Client: The target is Clostridial hydrophobic W, from Streptomycetaceae.

Target sequence: MRKSPTMALAGALLALGSSLVGVGTARAAGSGQSGAGTAQAAANRVVCYEAHVAGIGWESAYSCNGAMAGTTGEGRAVEALRFVTVGMSGLCARAHVSTIGWQPWICVGDNATLEIGTTGQSLPIEAVEFQTQGGSVAANAHLSGYGWQGWVAGGRITVGTTGQNRSIEAIMVTP

Starting antibody Fv, numbered sequentially along each chain: VH: EVQLVESGGGLVQPKGSLKLSCAASGFTFSNTEMNWVRQAPGKGLEWVARIRNKPYGYVTYYADSVKDRFTISRDDSQSMLYLQMNNLKTEDTAMYYCVRSNKTYWGQGTSVTVSS VL: DIQMTQSPASLSASVGETVTITCRASGNLLNKVAWFQQKQGKSPQLLVYNANTLDDGVPSRFSGSGSGTQYSLKINSLQPEDFGSYYCQHSTKDSLTFGGGTKLEIK

Here is the predicted structure of the unmutated complex.
């Protein structure tokens, strides 16, 4: 019997897909660029990201446009994140890191790598704040002891919490 | 020191089978994704198969050229990666490398020759 | 399915010269590009990952660059030990894709 990505995706998709088929669901309005030719311009907006996961290190590939980075049900904090964007005029982000607090904002243009958080220090990211140069971004985070918090969207958004000792375990980001 | 040591290659007739092994050491095998990559004599590199680690459900992926004939598997308790190759063809003749994905590391390779 | 074209397929150069190898793709690789060196009779060795990050122990005469659909490996001040084949590689969750390779021969 073939071992295919669909079998494992069914499991992961239940974690992602219940809230997420949401790459399309959370962002279908206008972002998909349908009809009047505008859907193709919006479809060219891409955010990809990968997580540095406690005990694992950096993931081997990016997750994009609402796909989950990190893990759920493993008790593993995200410690750092990398982002690359296309068609978004870049992205600004900062992490709230356990015991350190908010890092400074980092802003990069499209096609440049943006990295937040820390590695090699066993310090969880507790919250992430995003800011766009125009348009909006949406994100959702899986929080320790809580589960998925729900999608937040706008030109400046925060996912996660501060002051509650709750790590981010997984994240989804879409334009 | 990271080490990946492949074994199980050899001469086999078309439609035959072989099972390749890769012994890993020097890193936490269960935290990594693993691949097989092959290189036919005088040719470039061709990815064959991938298996993800336990937190990602041990999902497997295959190149179209080997799909339904090859099976990648792993034994995390023994830090072993395997490739079961069935219904072998002459175009499967290559050096086969065990390759760790994150951060990339290549084994020494084991030679497979499929010939009448 | 992203196609990758590596150029040139072969290259001859003298010690001390600077050479550039290029990898072009049919779609955006999002900087997820690695470069490998394979010396005759040996397995490949990582040189560069994430487009421009040099692996530990790799001489600084090697550098990676590029974004989007085009990436390059540059070798400044070519040395005799740089002789061999070079491959670009792109990685996704489900596959690896290699360029066709460049054979570098020293004149």
């Amino acid at each position: 019997m073939r071992k295919s990505p669909t079998m494992a995706l069914a499991g992961a998709l239940l974690a992602l897909g219940s809230s997420l088929v949401g790459v399309g669901t959370a962002r279908a309005a206008g972002s998909g660029q349908s009809g009047a030719g505008t859907a193709q311009a919006a479809a060219n907006r891409v955010v990809c990201y990968e997580a540095h996961v406690a005990g694992i290190g950096w993931e081997s590939a990016y997750s994009c446009n609402g796909a989950m980075a990190g893990t759920t049900g493993e008790g593993r904090a995200v410690e750092a994140l990398r982002f690359v964007t296309v068609g978004m005029s870049g992205l600004c982000a900062r992490a709230h890191v356990s015991t350190i607090g908010w890092q400074p904002w980092i802003c990069v243009g499209d096609n440049a790598t943006l990295e937040i958080g820390t590695t090699g220090q066993s310090l969880p990211i507790e919250a992430v704040e995003f800011q766009t140069q125009g348009g909006s971004v949406a994100a959702n985070a899986h929080l320790s002891g809580y589960g998925w918090q729900g999608w937040v969207a706008g030109g400046r958004i925060t996912v996660g919490t501060t002051g509650q000792n709750r790590s981010i375990e997984a994240i989804m980001v879409t334009p | 020191e990271v080490q990946l040591v492949e074994s199980g290659g050899g001469l086999v007739q078309p439609k035959g089978s072989l099972k390749l092994s890769c012994a890993a050491s020097g890193f936490t095998f269960s935290n990594t994704e693993m691949n097989w990559v092959r290189q036919a004599p005088g040719k470039g590199l061709e990815w064959v198969a991938r298996i993800r680690n336990k937190p990602y459900g041990y999902v497997t992926y295959y190149a179209d050229s080997v799909k339904d004939r090859f099976t990648i598997s792993r034994d995390d308790s023994q830090s072993m990666l395997y490739l079961q190759m069935n219904n072998l063809k002459t175009e499967d003749t290559a050096m086969y490398y065990c390759v760790r994905s994150n951060k990339t590391y290549w084994g020494q390779g084991t030679s497979v020759t499929v010939s009448s | 399915d992203i196609q990758m074209t590596q150029s040139p397929a072969s290259l001859s150069a003298s010690v001390g010269e600077t050479v550039t190898i290029t990898c072009r793709a049919s779609g955006n690789l999002l900087n997820k590009v690695a470069w490998f060196q394979q010396k005759q009779g040996k397995s490949p060795q990582l040189l560069v990952y994430n487009a421009n990050t040099l692996d530990d122990g790799v001489p600084s005469r090697f550098s990676g660059s590029g974004s989007g659909t085009q990436y390059s490996l540059k070798i400044n001040s070519l040395q005799p030990e740089d002789f061999g084949s070079y491959y670009c590689q792109h990685s996704t969750k489900d596959s690896l894709t290699f360029g066709g390779g460049t054979k570098l021969e020293i004149k």

Consultant: The structures and binding outcomes here are all predictions, with no measurements behind them.

Client: What does light Thr92→Gly, in CDR-L3, do?

Consultant: It is predicted to be tolerated, with no real change, so the starting design remains the baseline. Threonine only grazes target Ala61, and glycine only grazes target Tyr62. Light Lys32 and Lys93 settle against target Glu50 and Tyr62, respectively, to no evident benefit.

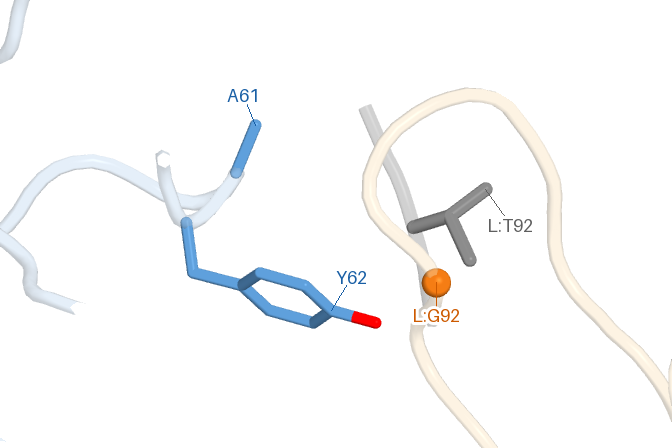
Light Thr92→Gly beside target Ala61 and Tyr62, with the old side chain gray, the new residue orange and target residues blue. Only one of the repeated predictions is pictured each time, with dashes for its possible hydrogen bonds; the discussion ignores those that don't recur across predictions.

Client: What if light Thr92→Gly comes with heavy Glu33→Asp, in CDR-H1?

Consultant: The pair is predicted to improve binding and becomes the baseline. Aspartate keeps the hydrogen bond to target Ser60 and now also sits snugly against it. The pose shifts, heavy Asn31 gains a hydrogen bond to target Arp76, and the previous round's lysine contacts reappear. Since glycine alone changes little, the aspartate probably makes the difference, at least alongside light Gly92. Its shorter side chain may allow a closer fit with the same charge.

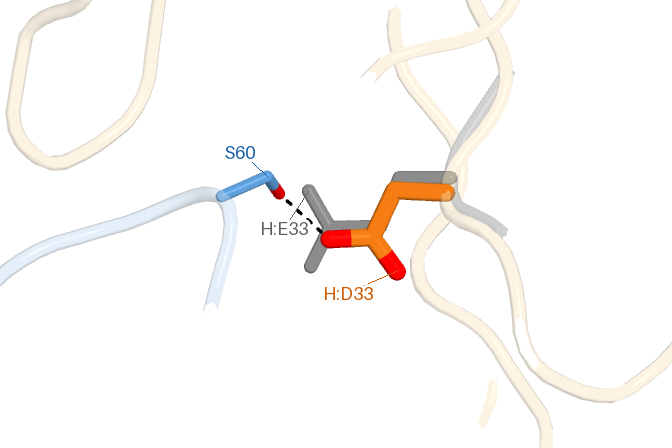
Heavy Glu33→Asp beside target Ser60.

Client: How about light His90→Leu with light Gly92→Thr, both in CDR-L3?

Consultant: That is a predicted loss, and neither is kept. Histidine brushes target Tyr62, whereas leucine has no lasting contact, and threonine just skims target Ala61. In the shifted pose, heavy Asn102 and light Lys93 gain hydrogen bonds, but the close packing of heavy Asp33, light Lys32 and light Lys93 on the target disappears. That loosening may explain the result, though neither replacement can take the blame alone.

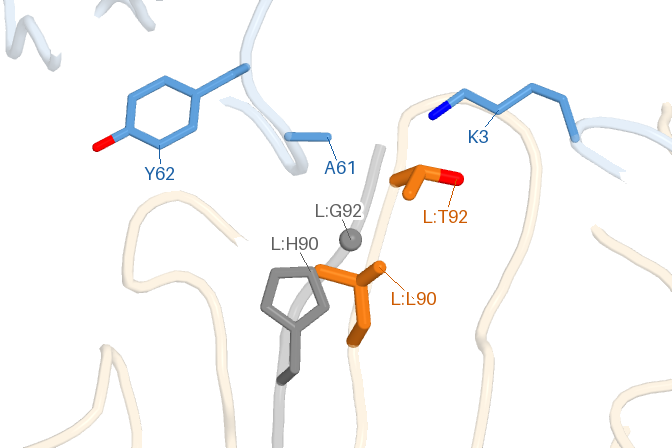
Light His90→Leu and Gly92→Thr with target Ala61 and Tyr62.

Client: And light Asn28→Ile, in CDR-L1?

Consultant: By the model, this design is less likely to bind, so asparagine stays. A hydrogen bond to target Asn111 gives way to hydrophobic contact with target Val84 and Val86. The pose moves, and light Leu30 leaves target Cys48 for Tyr49 and Phe83. Light Asn31 loses its bond to the target Asn111 backbone, while light Lys32 leaves target Tyr62 and bonds to the Glu59 backbone. Isoleucine suits valines chemically, but reaching them seems to unsettle its neighbours.

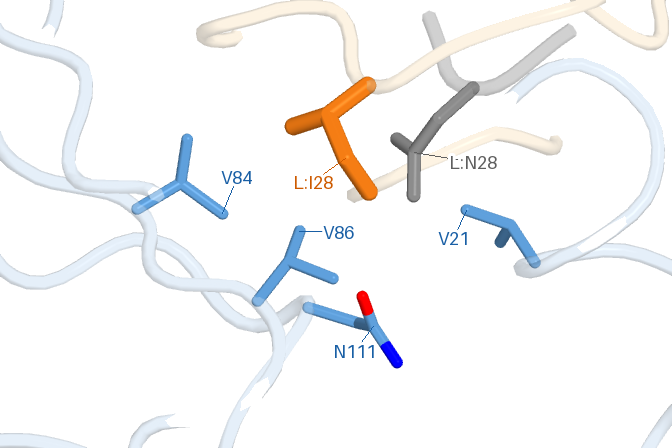
Light Asn28→Ile with target Val84, Val86 and Asn111.

Client: What comes of heavy Thr104→Asp, in CDR-H3?

Consultant: A predicted gain, which is carried into the baseline. The replacement adds a negative charge, but neither residue is in consistent contact with the target, so the contacts do not explain it.

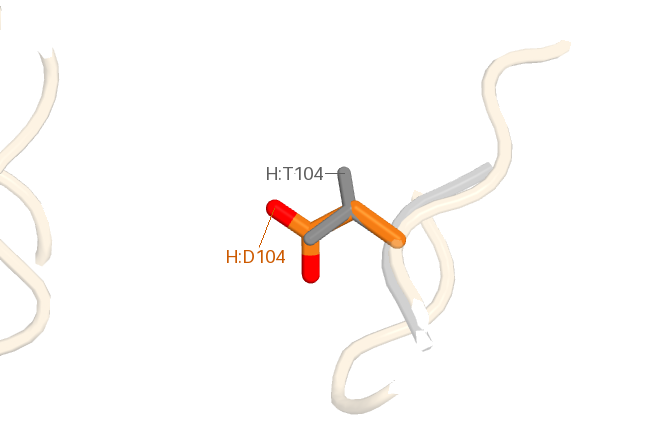
Heavy Thr104→Asp, with no target residue close enough to draw.

Client: What about light Asp55→Glu in CDR-L2, together with light Leu96→Trp in CDR-L3?

Consultant: The combination is predicted to be advantageous, and both join the baseline. One lengthens an acidic side chain and the other adds a large aromatic ring, yet neither position steadily touches the target before or after. Heavy Asn102 even loses its packing and backbone hydrogen bond with target Trp58. The cause is unclear, and the credit cannot be divided.

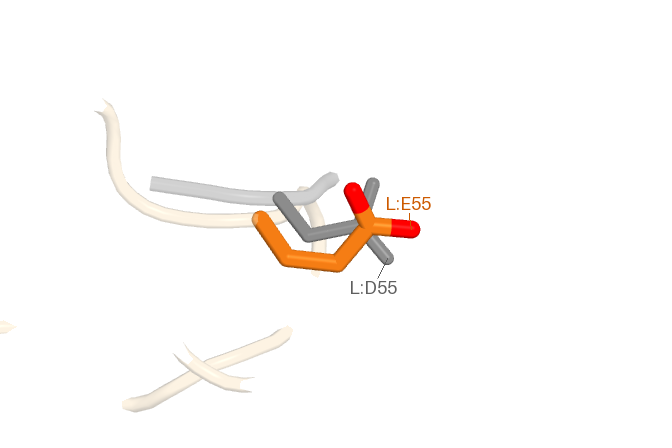
Light Asp55→Glu, with no target residue near enough to show.

Client: How does heavy Asn31→Leu in CDR-H1 fare with light Lys93→Val in CDR-L3?

Consultant: Together they are predicted to impair binding, so the baseline holds. Heavy Asn31 lies against target Gly55 and Ile56 and hydrogen-bonds to the Gly55 backbone and Arg76. Leucine is similar in size, but its side chain cannot make those bonds and only brushes these residues. Valine preserves lysine's contact with target Tyr62. The missing amide is the likelier cause, though this round does not isolate it.

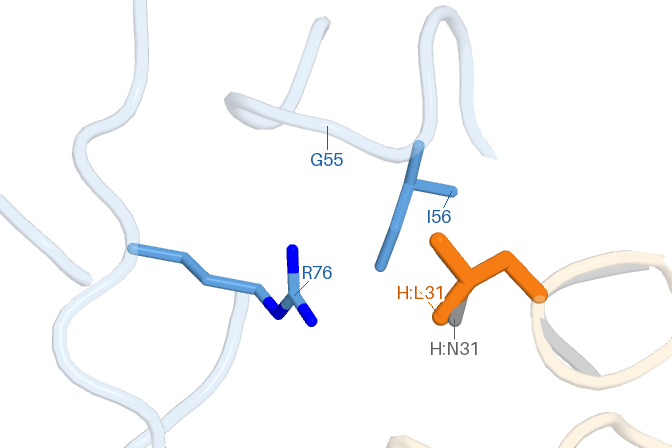
Heavy Asn31→Leu with target Gly55, Ile56 and Arg76, the old binder laid onto the new pose.

Client: And on the other chain, light Asn31→Tyr, in CDR-L1?

Consultant: It is predicted to be damaging and is dropped. Asparagine hydrogen-bonds to a target loop, at Thr113 and the Asn111 backbone. Tyrosine instead reaches the target's strands, bonding to Glu50 and resting on Val84. The pose changes, and light Lys93 comes away from target Tyr62. The short amide's hold on the loop appears to be worth more than the ring's new contacts.

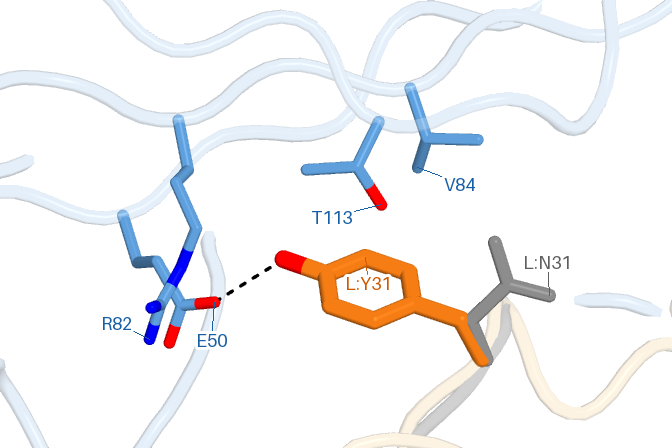
Light Asn31→Tyr with target Glu50, Arg82, Val84 and Thr113, the old binder laid onto the new pose.

Client: What happens with light Lys32→Arg in CDR-L1 and light Asn50→Leu in CDR-L2?

Consultant: Predicted binding is about level, and the baseline is unchanged. Although the pose shifts, arginine keeps the salt bridge to target Glu50 and the contact with Tyr62. Like lysine, it also sits near the positive charge of target Arg82. Leucine lies more fully against Arg82 than asparagine does, with no net benefit for the pair. Either basic residue seems workable at light position 32.

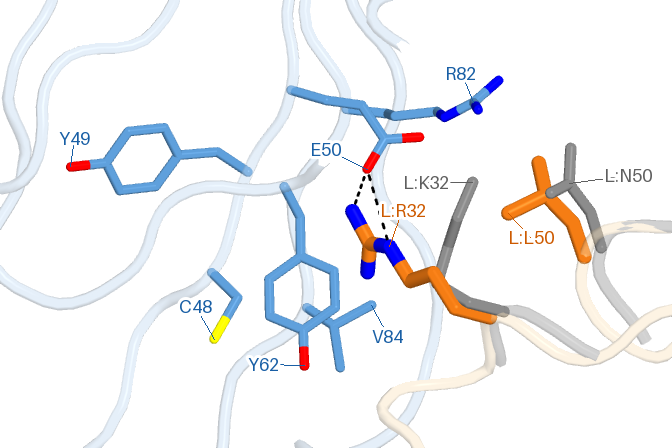
Light Lys32→Arg and Asn50→Leu with target residues including Glu50, Tyr62 and Arg82.

Client: What is the effect of light Gly92→Glu?

Consultant: Binding becomes less likely in the model, so glycine is retained. Glycine lightly touches target Ser60 and Tyr62, while glutamate only skims Tyr62. These faint contacts explain little, though a charged group with no partner may be costly here.

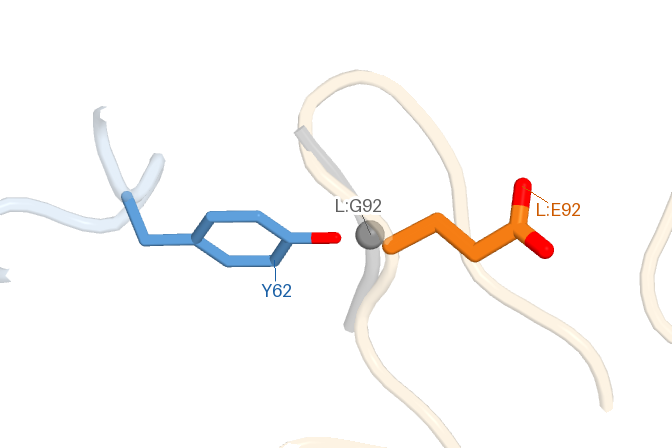
Light Gly92→Glu beside target Tyr62.

Client: Suppose heavy Asn31→Trp is paired with heavy Pro55→Asn, in CDR-H2?

Consultant: The predicted loss is large, and both are discarded. Tryptophan spreads across target Ile56, Thr71, Glu74 and Arg76, but gives up the hydrogen bonds to Gly55 and Arg76. Proline's fit against target Ile56 and Glu74 is exchanged for asparagine's bond to the Gly70 backbone and contact with Thr71. As the pose moves, heavy Tyr56 loses target Thr71, while the light Lys93 backbone gains a bond to target Tyr62. Disturbing neighbouring anchors together may account for the size of the loss.

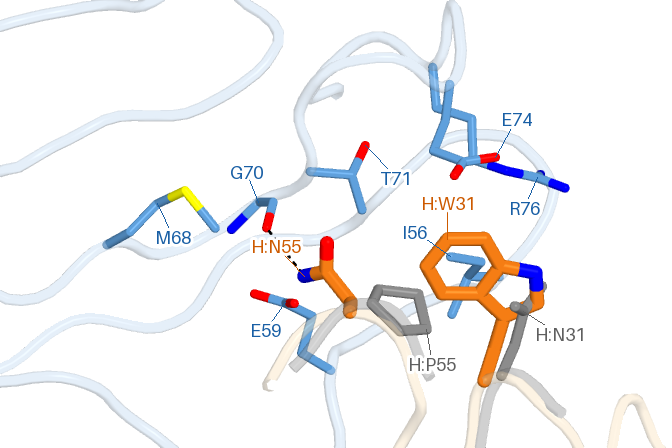
Heavy Asn31→Trp and Pro55→Asn with target Ile56, Gly70, Thr71, Glu74 and Arg76, the old binder laid onto the new pose.

Client: And heavy Asp33→Gly with heavy Pro55→Leu?

Consultant: This pair is predicted to impair binding and is not adopted. Glycine gives up aspartate's hold on target Ser60 and bonds through its backbone to target Glu59. Leucine keeps proline's target partners and adds Thr71 and Arg76. In the altered pose, heavy Ser101 bonds to target Glu59, and heavy Tyr56 no longer does. Both replacements could make their loops more flexible, and the broader packing apparently fails to offset that or the lost bonds.

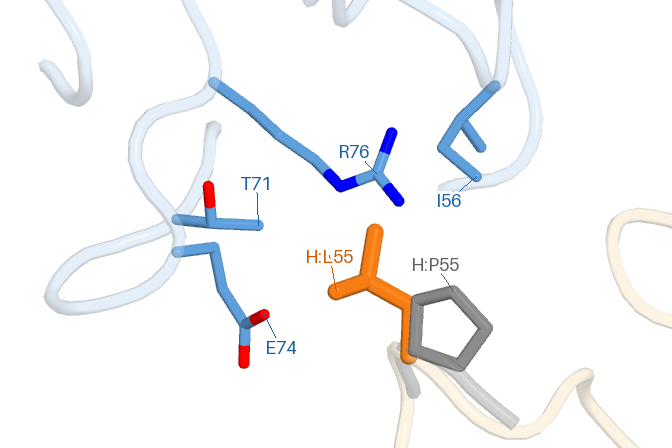
Heavy Pro55→Leu with target Ile56, Thr71, Glu74 and Arg76, the old binder laid onto the new pose.

Client: How does light Gly92→Ser compare?

Consultant: Serine is predicted to be tolerated but no better, so the baseline keeps glycine. The pose shifts, yet both residues make the same glancing contact with target Ser60 and Tyr62. As with threonine in the first round, a small neutral side chain seems to fit.

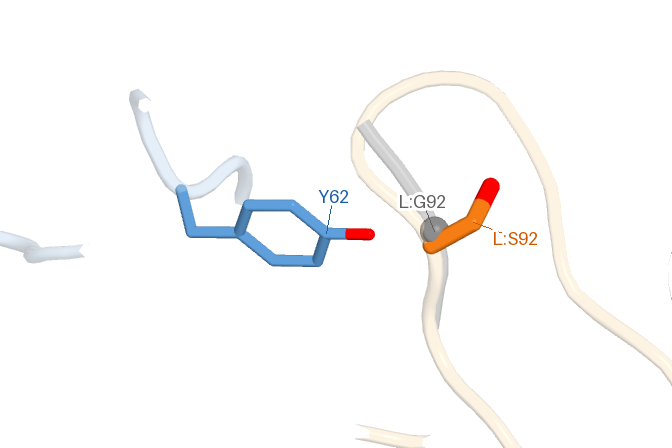
Light Gly92→Ser beside target Tyr62.

Client: What about heavy Ser101→Ile, in CDR-H3?

Consultant: It brings a predicted loss, and serine stays. Isoleucine presses against target Ser60, which serine hardly reaches, and heavy Arg52 gains a hydrogen bond to that same residue. Added contacts do not explain a loss, but a branched hydrophobic group may be a poor match for this polar spot.

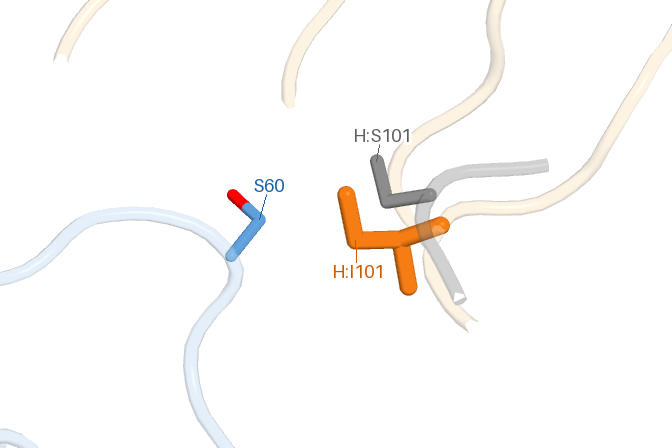
Heavy Ser101→Ile beside target Ser60.

Client: Which design is best overall?

Consultant: The one carrying heavy Glu33→Asp and Thr104→Asp with light Asp55→Glu, Thr92→Gly and Leu96→Trp. By the model, it is far more likely to bind than the start, and its interface is predicted with confidence.

Its sequence: VH: EVQLVESGGGLVQPKGSLKLSCAASGFTFSNTDMNWVRQAPGKGLEWVARIRNKPYGYVTYYADSVKDRFTISRDDSQSMLYLQMNNLKTEDTAMYYCVRSNKDYWGQGTSVTVSS VL: DIQMTQSPASLSASVGETVTITCRASGNLLNKVAWFQQKQGKSPQLLVYNANTLEDGVPSRFSGSGSGTQYSLKINSLQPEDFGSYYCQHSGKDSWTFGGGTKLEIK

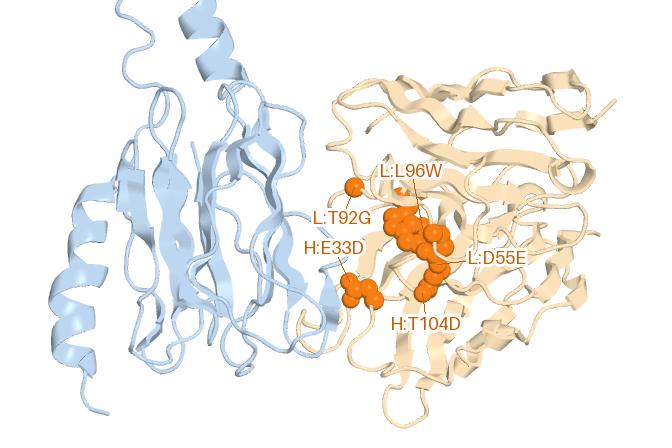
The whole final complex, with the target pale blue, the binder pale orange and side chains that differ from the start as orange spheres.

Client: So what does this target want from a binder?

Consultant: On the heavy chain, the predictions favor short polar side chains: Asn31 for target Gly55 and Arg76, and Asp33 for target Ser60. Compact Pro55 fits against target Ile56 and Glu74, and Tyr56, never varied, engages target Glu59 and Thr71.

On the light chain, they favor the amides of Asn28 and Asn31 for the target's Asn111 loop, and a basic residue at 32 for target Glu50. Light Leu30, Lys32 and Lys93 gather around target Tyr62, and position 92 does best small and neutral. Heavy Asp104 and the light Glu55 and Trp96 pair are also favored, despite having no steady target contact.

The predictions disfavor glutamate at light 92, isoleucine at heavy 101, and trading the hydrogen-bonding asparagines for hydrophobic or aromatic residues, even when those make new contacts.